The target is a tetratricopeptide repeat protein from Bacteroidales, possibly a single domain of it.

Target sequence: MKNIQQIKDLVSSGSADEVIRATDEWILAGSRDADMAMALYLRGNAFRQKQQWGSAMNCYLQAIEIDPDGPATEAYRNAQDILAYYHKDYYNP

Starting minibinder: SSEFEKQLEELLKRYEEEVEKLKERIKGKKVSADEIGMLAFIAAQKVAKEMGISNKDIPLLTELFNKADEVAEELIEEHEAAQAAQ

The predicted pose of the binder on its target:
Amino acid sequence: MKNIQQIKDLVSSGSADEVIRATDEWILAGSRDADMAMALYLRGNAFRQKQQWGSAMNCYLQAIEIDPDGPATEAYRNAQDILAYYHKDYYNP
Amino acid sequence: SSEFEKQLEELLKRYEEEVEKLKERIKGKKVSADEIGMLAFIAAQKVAKEMGISNKDIPLLTELFNKADEVAEELIEEHEAAQAAQ
């Protein structure tokens, strides 16, 4: 199982799929500490890169549940702002 | 539980209704895969808001957002197939 620093390094040099696979092992471990919250945040970012909005936002929500002061809170809010911009043009014919 | 399953069934039914509206709005238009993915998820957020489902309802949101990814993949495939058939 890669540690959090190894996953962060992988984000810089690897693909979204590699980050998702590395964080799969963290999820199976089932911890609820700050490292798990970081792993879920990084996994959410990887799903964002793959255009899988549902998976990304679920990862952020899980990270927020563990660590509401971590980076996933801002990531979730920023994603909502982007989506709100698209909402007004498509759902108000 | 039975109550959870009933809530989820109604949520997904309402979501599928919203997805049908989305399909009609993108029909015949040039829409990217990125945009379709965003719109499928925006539809999910709209339905959750209409039904009073908050960010605290993690099990329901998890299922709804997973469904949104499935719908996005389907819509992208259908849209690209329709464009290729021209």

Every structure and binding effect described here is computed, and none has been measured.

What happens when the binder takes V31I, I42V and T62E together? Its loop residue V31 grazes the target's Y90. I42, in helix 2, rests against target L83, Y86, H87 and Y91, while T62, in helix 3, lies against target N58 and hydrogen-bonds to it through its own backbone.

Prediction: The combination is predicted to be harmful, so the starting sequence remains the working design. I31 has no lasting contact, V42 loses Y86, and E62 stays beside N58 without the hydrogen bond. Any of these losses could contribute.

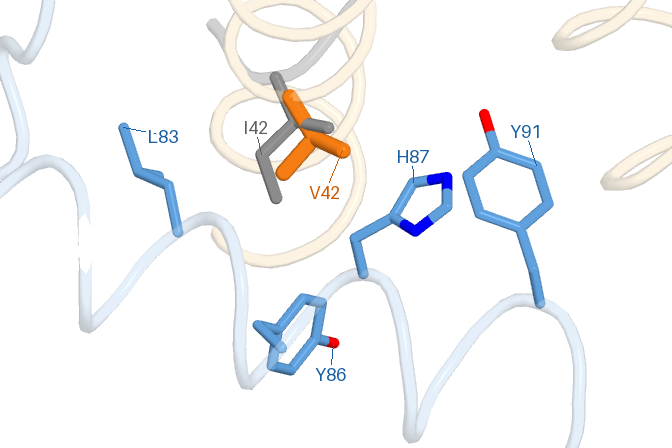
Binder replacement I42V with target L83, Y86, H87 and Y91, showing the old side chain in gray, the new one in orange and target residues in blue. The close-ups each come from a single predicted structure, whose polar contacts are dashed; a bond that most other predictions lack is treated as absent in the text.

How does a candidate with R25K, G37A and F65N fare? In binder helix 1, R25 hydrogen-bonds to the backbone of target Y90 and leans on Y91. G37, in helix 2, brushes target W53, and F65, in helix 3, covers target G54, M57, N58 and L61.

Prediction: The calculation favors this candidate, which becomes the working design. K25 only skims Y90, and A37 lightly meets Q51 and W53. N65 touches G54 and N58, hydrogen-bonding to the latter. An amide may suit N58 better than a phenyl ring does, and alanine may steady the helix, but their effects cannot be separated.

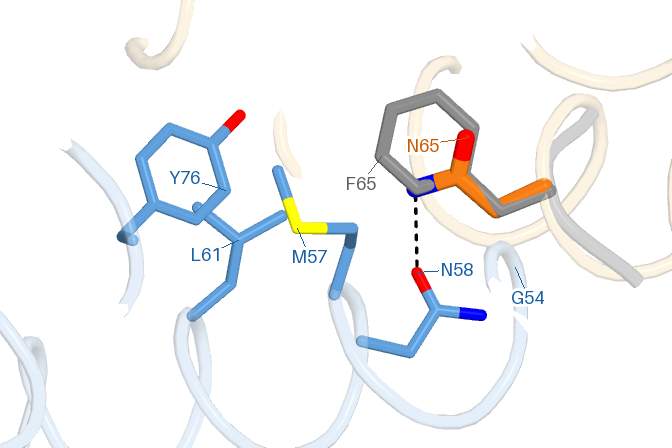
Binder replacement F65N with target G54, M57, N58, L61 and Y76.

What about M38W, L39M and N65E? In binder helix 2, M38 sits against target W53, L83 and Y86, and L39 against target Y90. N65 makes the hydrogen bond to target N58.

Prediction: These replacements are strongly disfavored. The calculation cannot place the binder reliably, so there are no new contacts to interpret. Crowding by tryptophan and the charge on E65 are both possible causes.

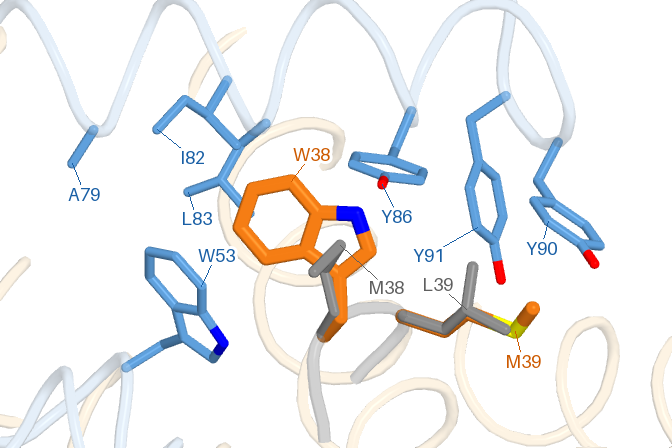
Binder replacements M38W and L39M, laid onto the earlier design's pose, near target W53, L83, Y86 and Y90.

Suppose the binder instead receives A43F, T62D and N65D? A43, in helix 2, is in faint contact with target Y91, while T62 and N65 both engage target N58.

Prediction: The set is predicted to be very harmful, again leaving the binding arrangement uncertain. Aspartates on neighboring helical turns may repel each other, and aspartate cannot donate a side-chain hydrogen bond as asparagine can. The much larger F43 could also be responsible.

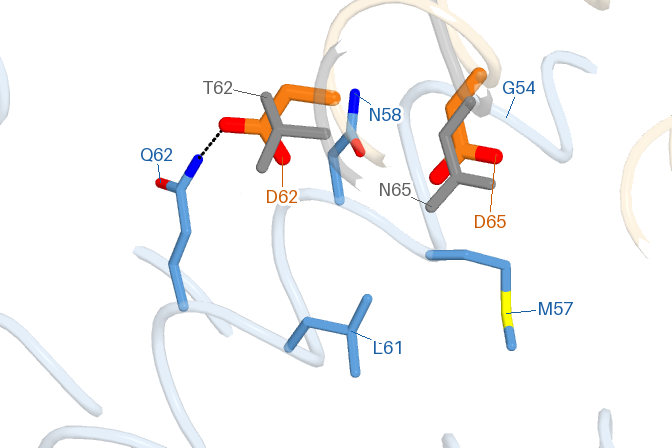
Binder replacements N65D and T62D near target G54, M57, N58, L61 and Q62.

What does D69Y do alone? D69, in binder helix 3, touches target Q52 and G54. It hydrogen-bonds to the backbone of G54 and S55 and to the S55 side chain.

Prediction: It is strongly disfavored by the calculation. Y69 finds no stable partner, and the binder's D34, F41 and T62 also lose interactions, although its Q45 gains target M57 and Q80. A compact carboxylate suits the backbone NH groups exposed at the start of a target helix, where a large ring probably fits poorly.

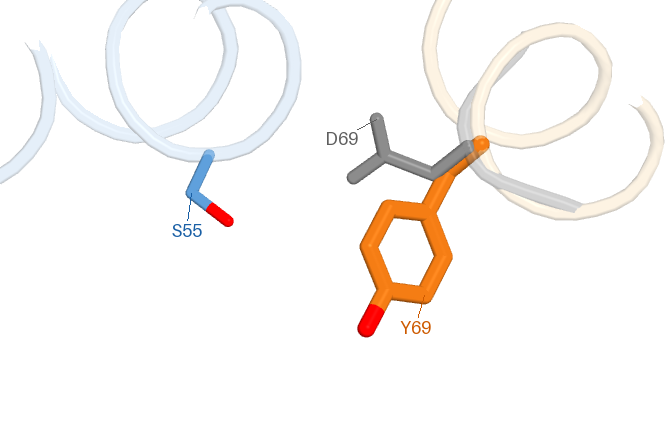
Binder replacement D69Y near target S55, with the old binder laid onto the new pose.

How do E18Q, L39R and N65V work together? E18, in binder helix 1, brushes target Y91. L39 rests on target Y90, and N65 contacts target G54 and N58.

Prediction: Together they are predicted to be very harmful, and no dependable model of the complex emerges. Valine cannot make the side-chain hydrogen bond to N58, and arginine brings charge to a hydrophobic contact. Either is a plausible cost.

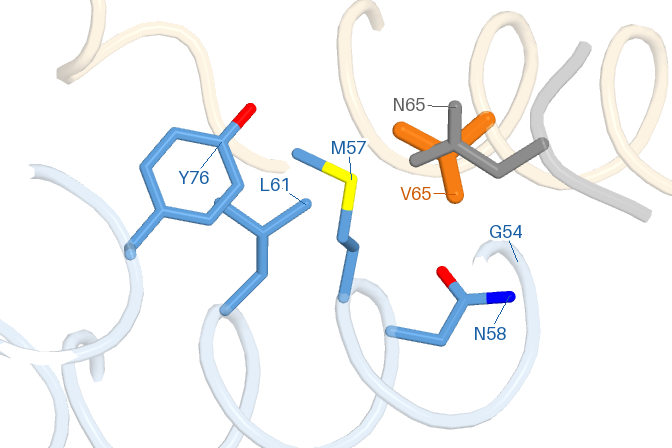
Binder replacement N65V near target G54, M57, N58, L61 and Y76.

What is the effect of I42T by itself? In the working design, I42 lies against target L83, Y86 and H87.

Prediction: The calculation disfavors it. T42 contacts Y91 instead, and new interactions from the binder's Q45 and I58 do not compensate. A hydroxyl with no hydrogen-bond partner on the target may be unwelcome in this largely hydrophobic patch.

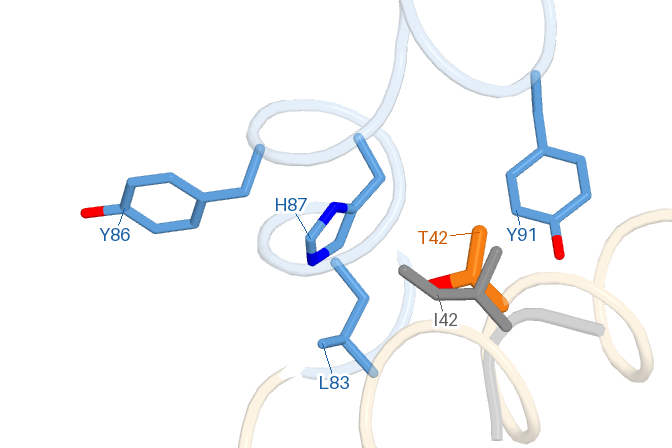
Binder replacement I42T with target L83, Y86, H87 and Y91.

Where do A43V, L61F and D69S lead? The binder's A43 grazes target Y91, and its L61, in helix 3, lightly touches target N58 and L61. D69 hydrogen-bonds to target G54 and S55.

Prediction: This candidate is strongly disfavored. V43 keeps no regular contact, F61 reaches Y76 and Q80 only faintly, and S69 merely brushes G54. The binder's T62 also loses N58. Helix 3 may be less well seated, but no single replacement can be blamed.

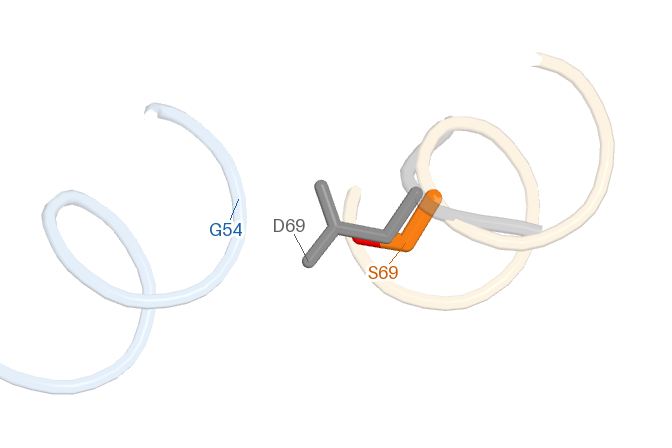
Binder replacement D69S near target G54, with the old binder laid onto the new pose.

What follows from D34H, L61M and N65H? D34, in binder helix 2, touches the target's loop residue Q51. The binder's L61 skims target N58 and L61, and N65 hydrogen-bonds to N58.

Prediction: The change is predicted to be very harmful. Yet H34 retains Q51, M61 adds a light touch on Y76, and H65 keeps the hydrogen bond while also reaching M57 and Y76. The contacts do not explain this result.

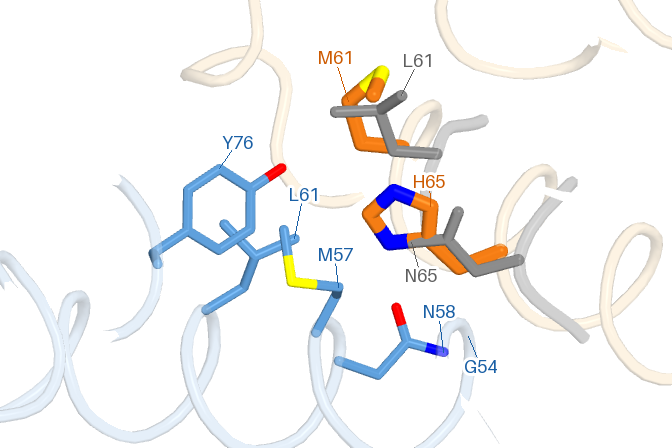
Binder replacements N65H and L61M with target G54, M57, N58, L61 and Y76.

How does L22R compare with the working design? L22, in binder helix 1, has only a glancing contact with target Y91.

Prediction: This replacement is disfavored. R22 gains a hydrogen bond to target H87, but the binder's F41 loses M57 and its D69 loses Q52. Leucine may help hold the binder's own helices in place, a role that an extra hydrogen bond would not replace.

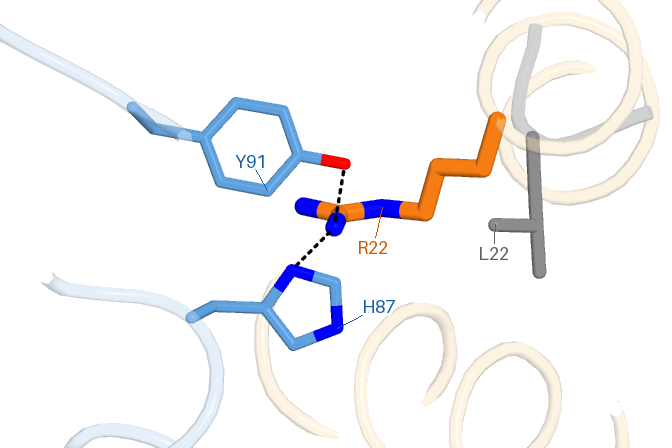
Binder replacement L22R near target H87 and Y91, with the old binder laid onto the new pose.

What if F41M is the only replacement? F41, in binder helix 2, presses against target W53, G54, M57 and L83.

Prediction: F41M is predicted to be helpful and joins the working design. M41 retains W53, M57 and L83, and the binder's Q45 now meets L83 too. Methionine is hydrophobic but flexible, so it probably adapts to this patch better than a rigid ring.

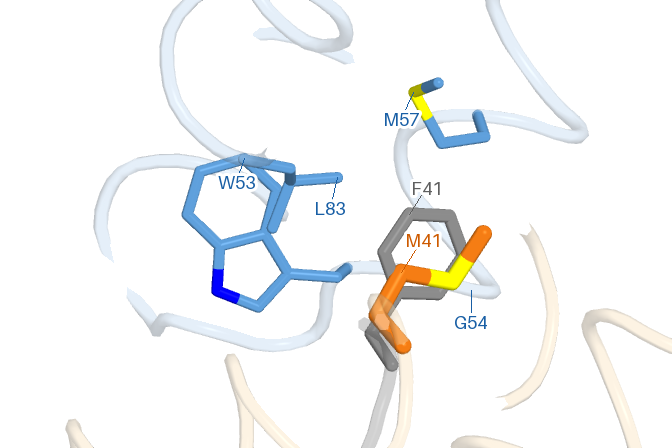
Binder replacement F41M with target W53, G54, M57 and L83.

What comes of combining L22Y, M41F and D69L? The binder's L22 brushes target Y91, M41 sits among target W53, M57 and L83, and D69 hydrogen-bonds to target G54 and S55.

Prediction: The calculation strongly disfavors the combination. Y22 hydrogen-bonds to H87, but F41 reaches only W53 and G54, and L69 touches G54 without hydrogen bonding. The binder's M38 also loses W53. Undoing F41M and putting a hydrophobic group against polar backbone probably both contribute.

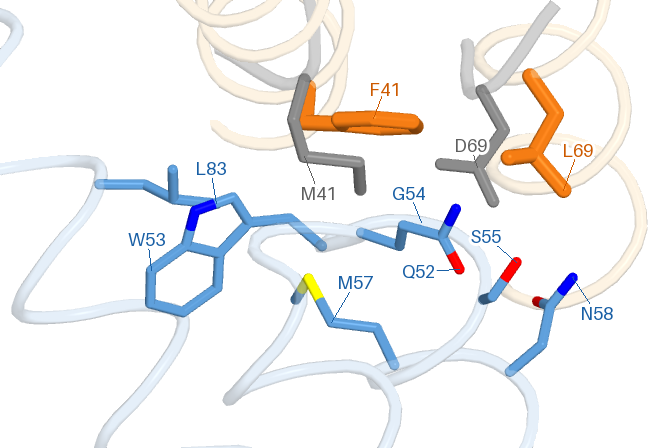
Binder replacements D69L and M41F near target W53, G54, S55, M57 and L83.

And A37V, M38W and M41F, all in binder helix 2? A37 lightly meets target Q51 and W53. M38 and M41 share target W53 and L83, with M38 also touching Y86 and M41 touching M57.

Prediction: This group is predicted to be harmful. V37 changes little at the interface. W38 hydrogen-bonds to Q51 and reaches H87 but gives up Y86, while F41 gives up M57. The binder's E35 and L39 lose Y86 as well. The rings may crowd this face, although the return to F41 could alone account for the decline.

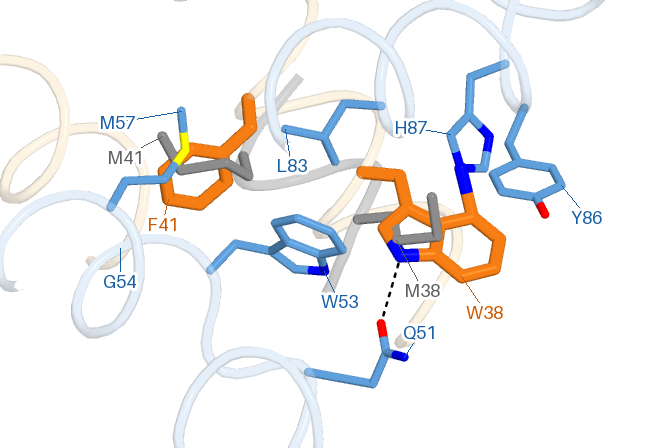
Binder replacements M38W and M41F with target Q51, W53, M57, L83, Y86 and H87.

How does the binder respond to K25N, I42A and D69S? K25 grazes target Y90 and Y91, and I42 contacts target L83, Y86, H87 and Y91. D69 still hydrogen-bonds to target G54 and S55.

Prediction: The candidate is favored by the calculation and becomes the working design. N25 lies against both Y90 and Y91 and hydrogen-bonds to Y90. A42 keeps L83 and H87, while S69 only brushes G54 and S55. The binder's Q45 trades L83 for M57 and Q80, hydrogen-bonding to Q80.

Small, nonpolar alanine may let helix 2 settle differently without introducing threonine's hydroxyl, though the credit cannot be divided. The hydrogen bonds of D69 appear dispensable in this setting, suggesting that bulk was part of the difficulty with tyrosine and leucine there.

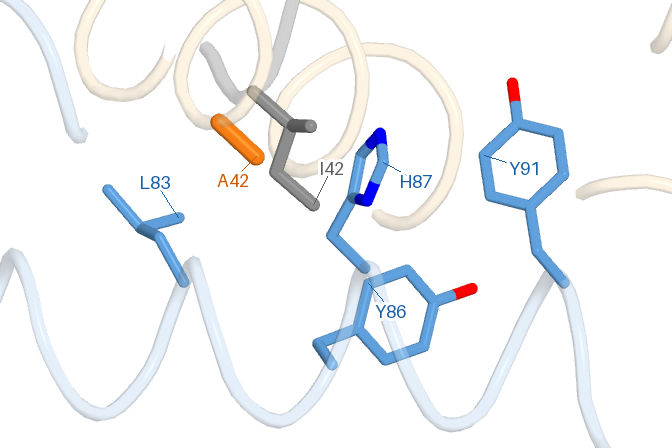
Binder replacement I42A with target L83, Y86, H87 and Y91.

What do N25Q, K29R and N55W bring? The binder's N25 hydrogen-bonds to target Y90, which its loop residue K29 skims. N55, in another binder loop, touches target Y76 and hydrogen-bonds to Q80.

Prediction: They are predicted to be very harmful. Q25 shifts its hydrogen bond to Y91, and R29 takes up one with Y90. W55 spreads over I64, T73 and Y76 but loses Q80. The short amides may fit their partners more precisely, although the contacts leave the size of the decline unexplained.

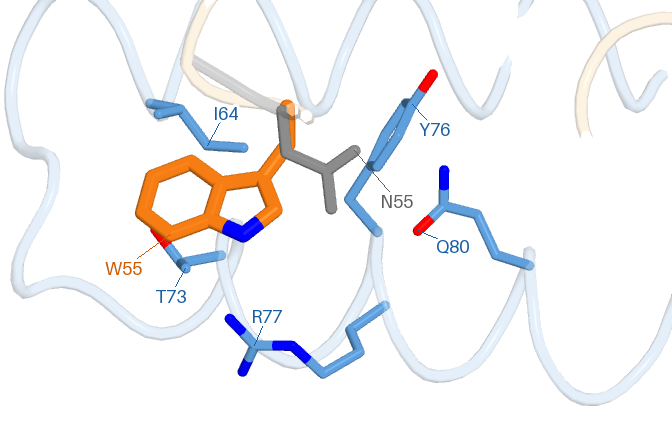
Binder replacement N55W near target I64, T73, Y76, R77 and Q80.

What happens with L22G, K29R and L61Y? The binder's L22 and K29 lightly touch target Y91 and Y90, respectively. Its L61 now rests against target L61 and Y76.

Prediction: The calculation strongly disfavors this candidate. G22 and R29 remain marginal contacts, and Y61 adds a hydrogen bond to Q80. However, the binder's N25 loses Y90, and its E35 loses a hydrogen bond to Y86. Glycine may loosen helix 1, though the other replacements could share the cost.

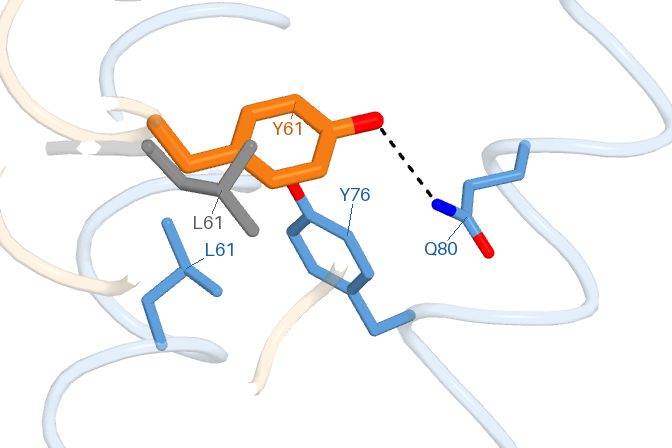
Binder replacement L61Y with target L61, Y76 and Q80.

The best design overall carries R25N, G37A, F41M, I42A, F65N and D69S relative to the start. It is strongly favored over the starting binder, and its interface is predicted with confidence.

Final sequence: SSEFEKQLEELLKRYEEEVEKLKENIKGKKVSADEIAMLAMAAAQKVAKEMGISNKDIPLLTELNNKASEVAEELIEEHEAAQAAQ

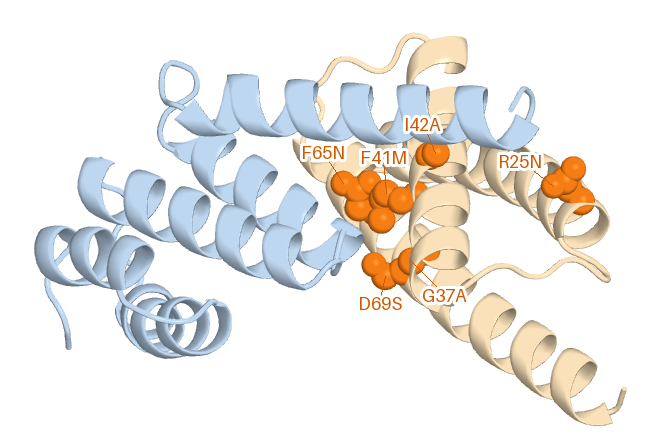
The whole final complex, with the target in pale blue, the binder in pale orange and side chains that differ from the start as orange spheres.

For this target, the predictions favor a hydrophobic center of modest side chains. Binder M38, M41 and A42 cover the patch formed by target W53, M57, L83, Y86 and H87, with the clearest evidence supporting methionine over phenylalanine at 41. Binder L39 rests on target Y86 and Y90, while binder I58 and L61 meet the area around target L61.

Around that center, the favored design uses polar groups, mostly neutral amides. Binder N25 hydrogen-bonds to target Y90, E35 to Y86, Q45 to Y76 and Q80, and N55 to Q80. Target N58 is held by binder N65, N66 and the backbone of T62. Position 69 appears to need a small polar residue, either aspartate or, in the final setting, serine.

The predictions argue against tyrosine at 69, threonine at 42 and arginine at 22, each disfavored alone. Replacing N65, or introducing aromatic rings at 38, 43, 55 or 61, is disfavored only in combinations, so those warnings are less certain. An added hydrogen bond or a wider contact does not by itself improve predicted binding.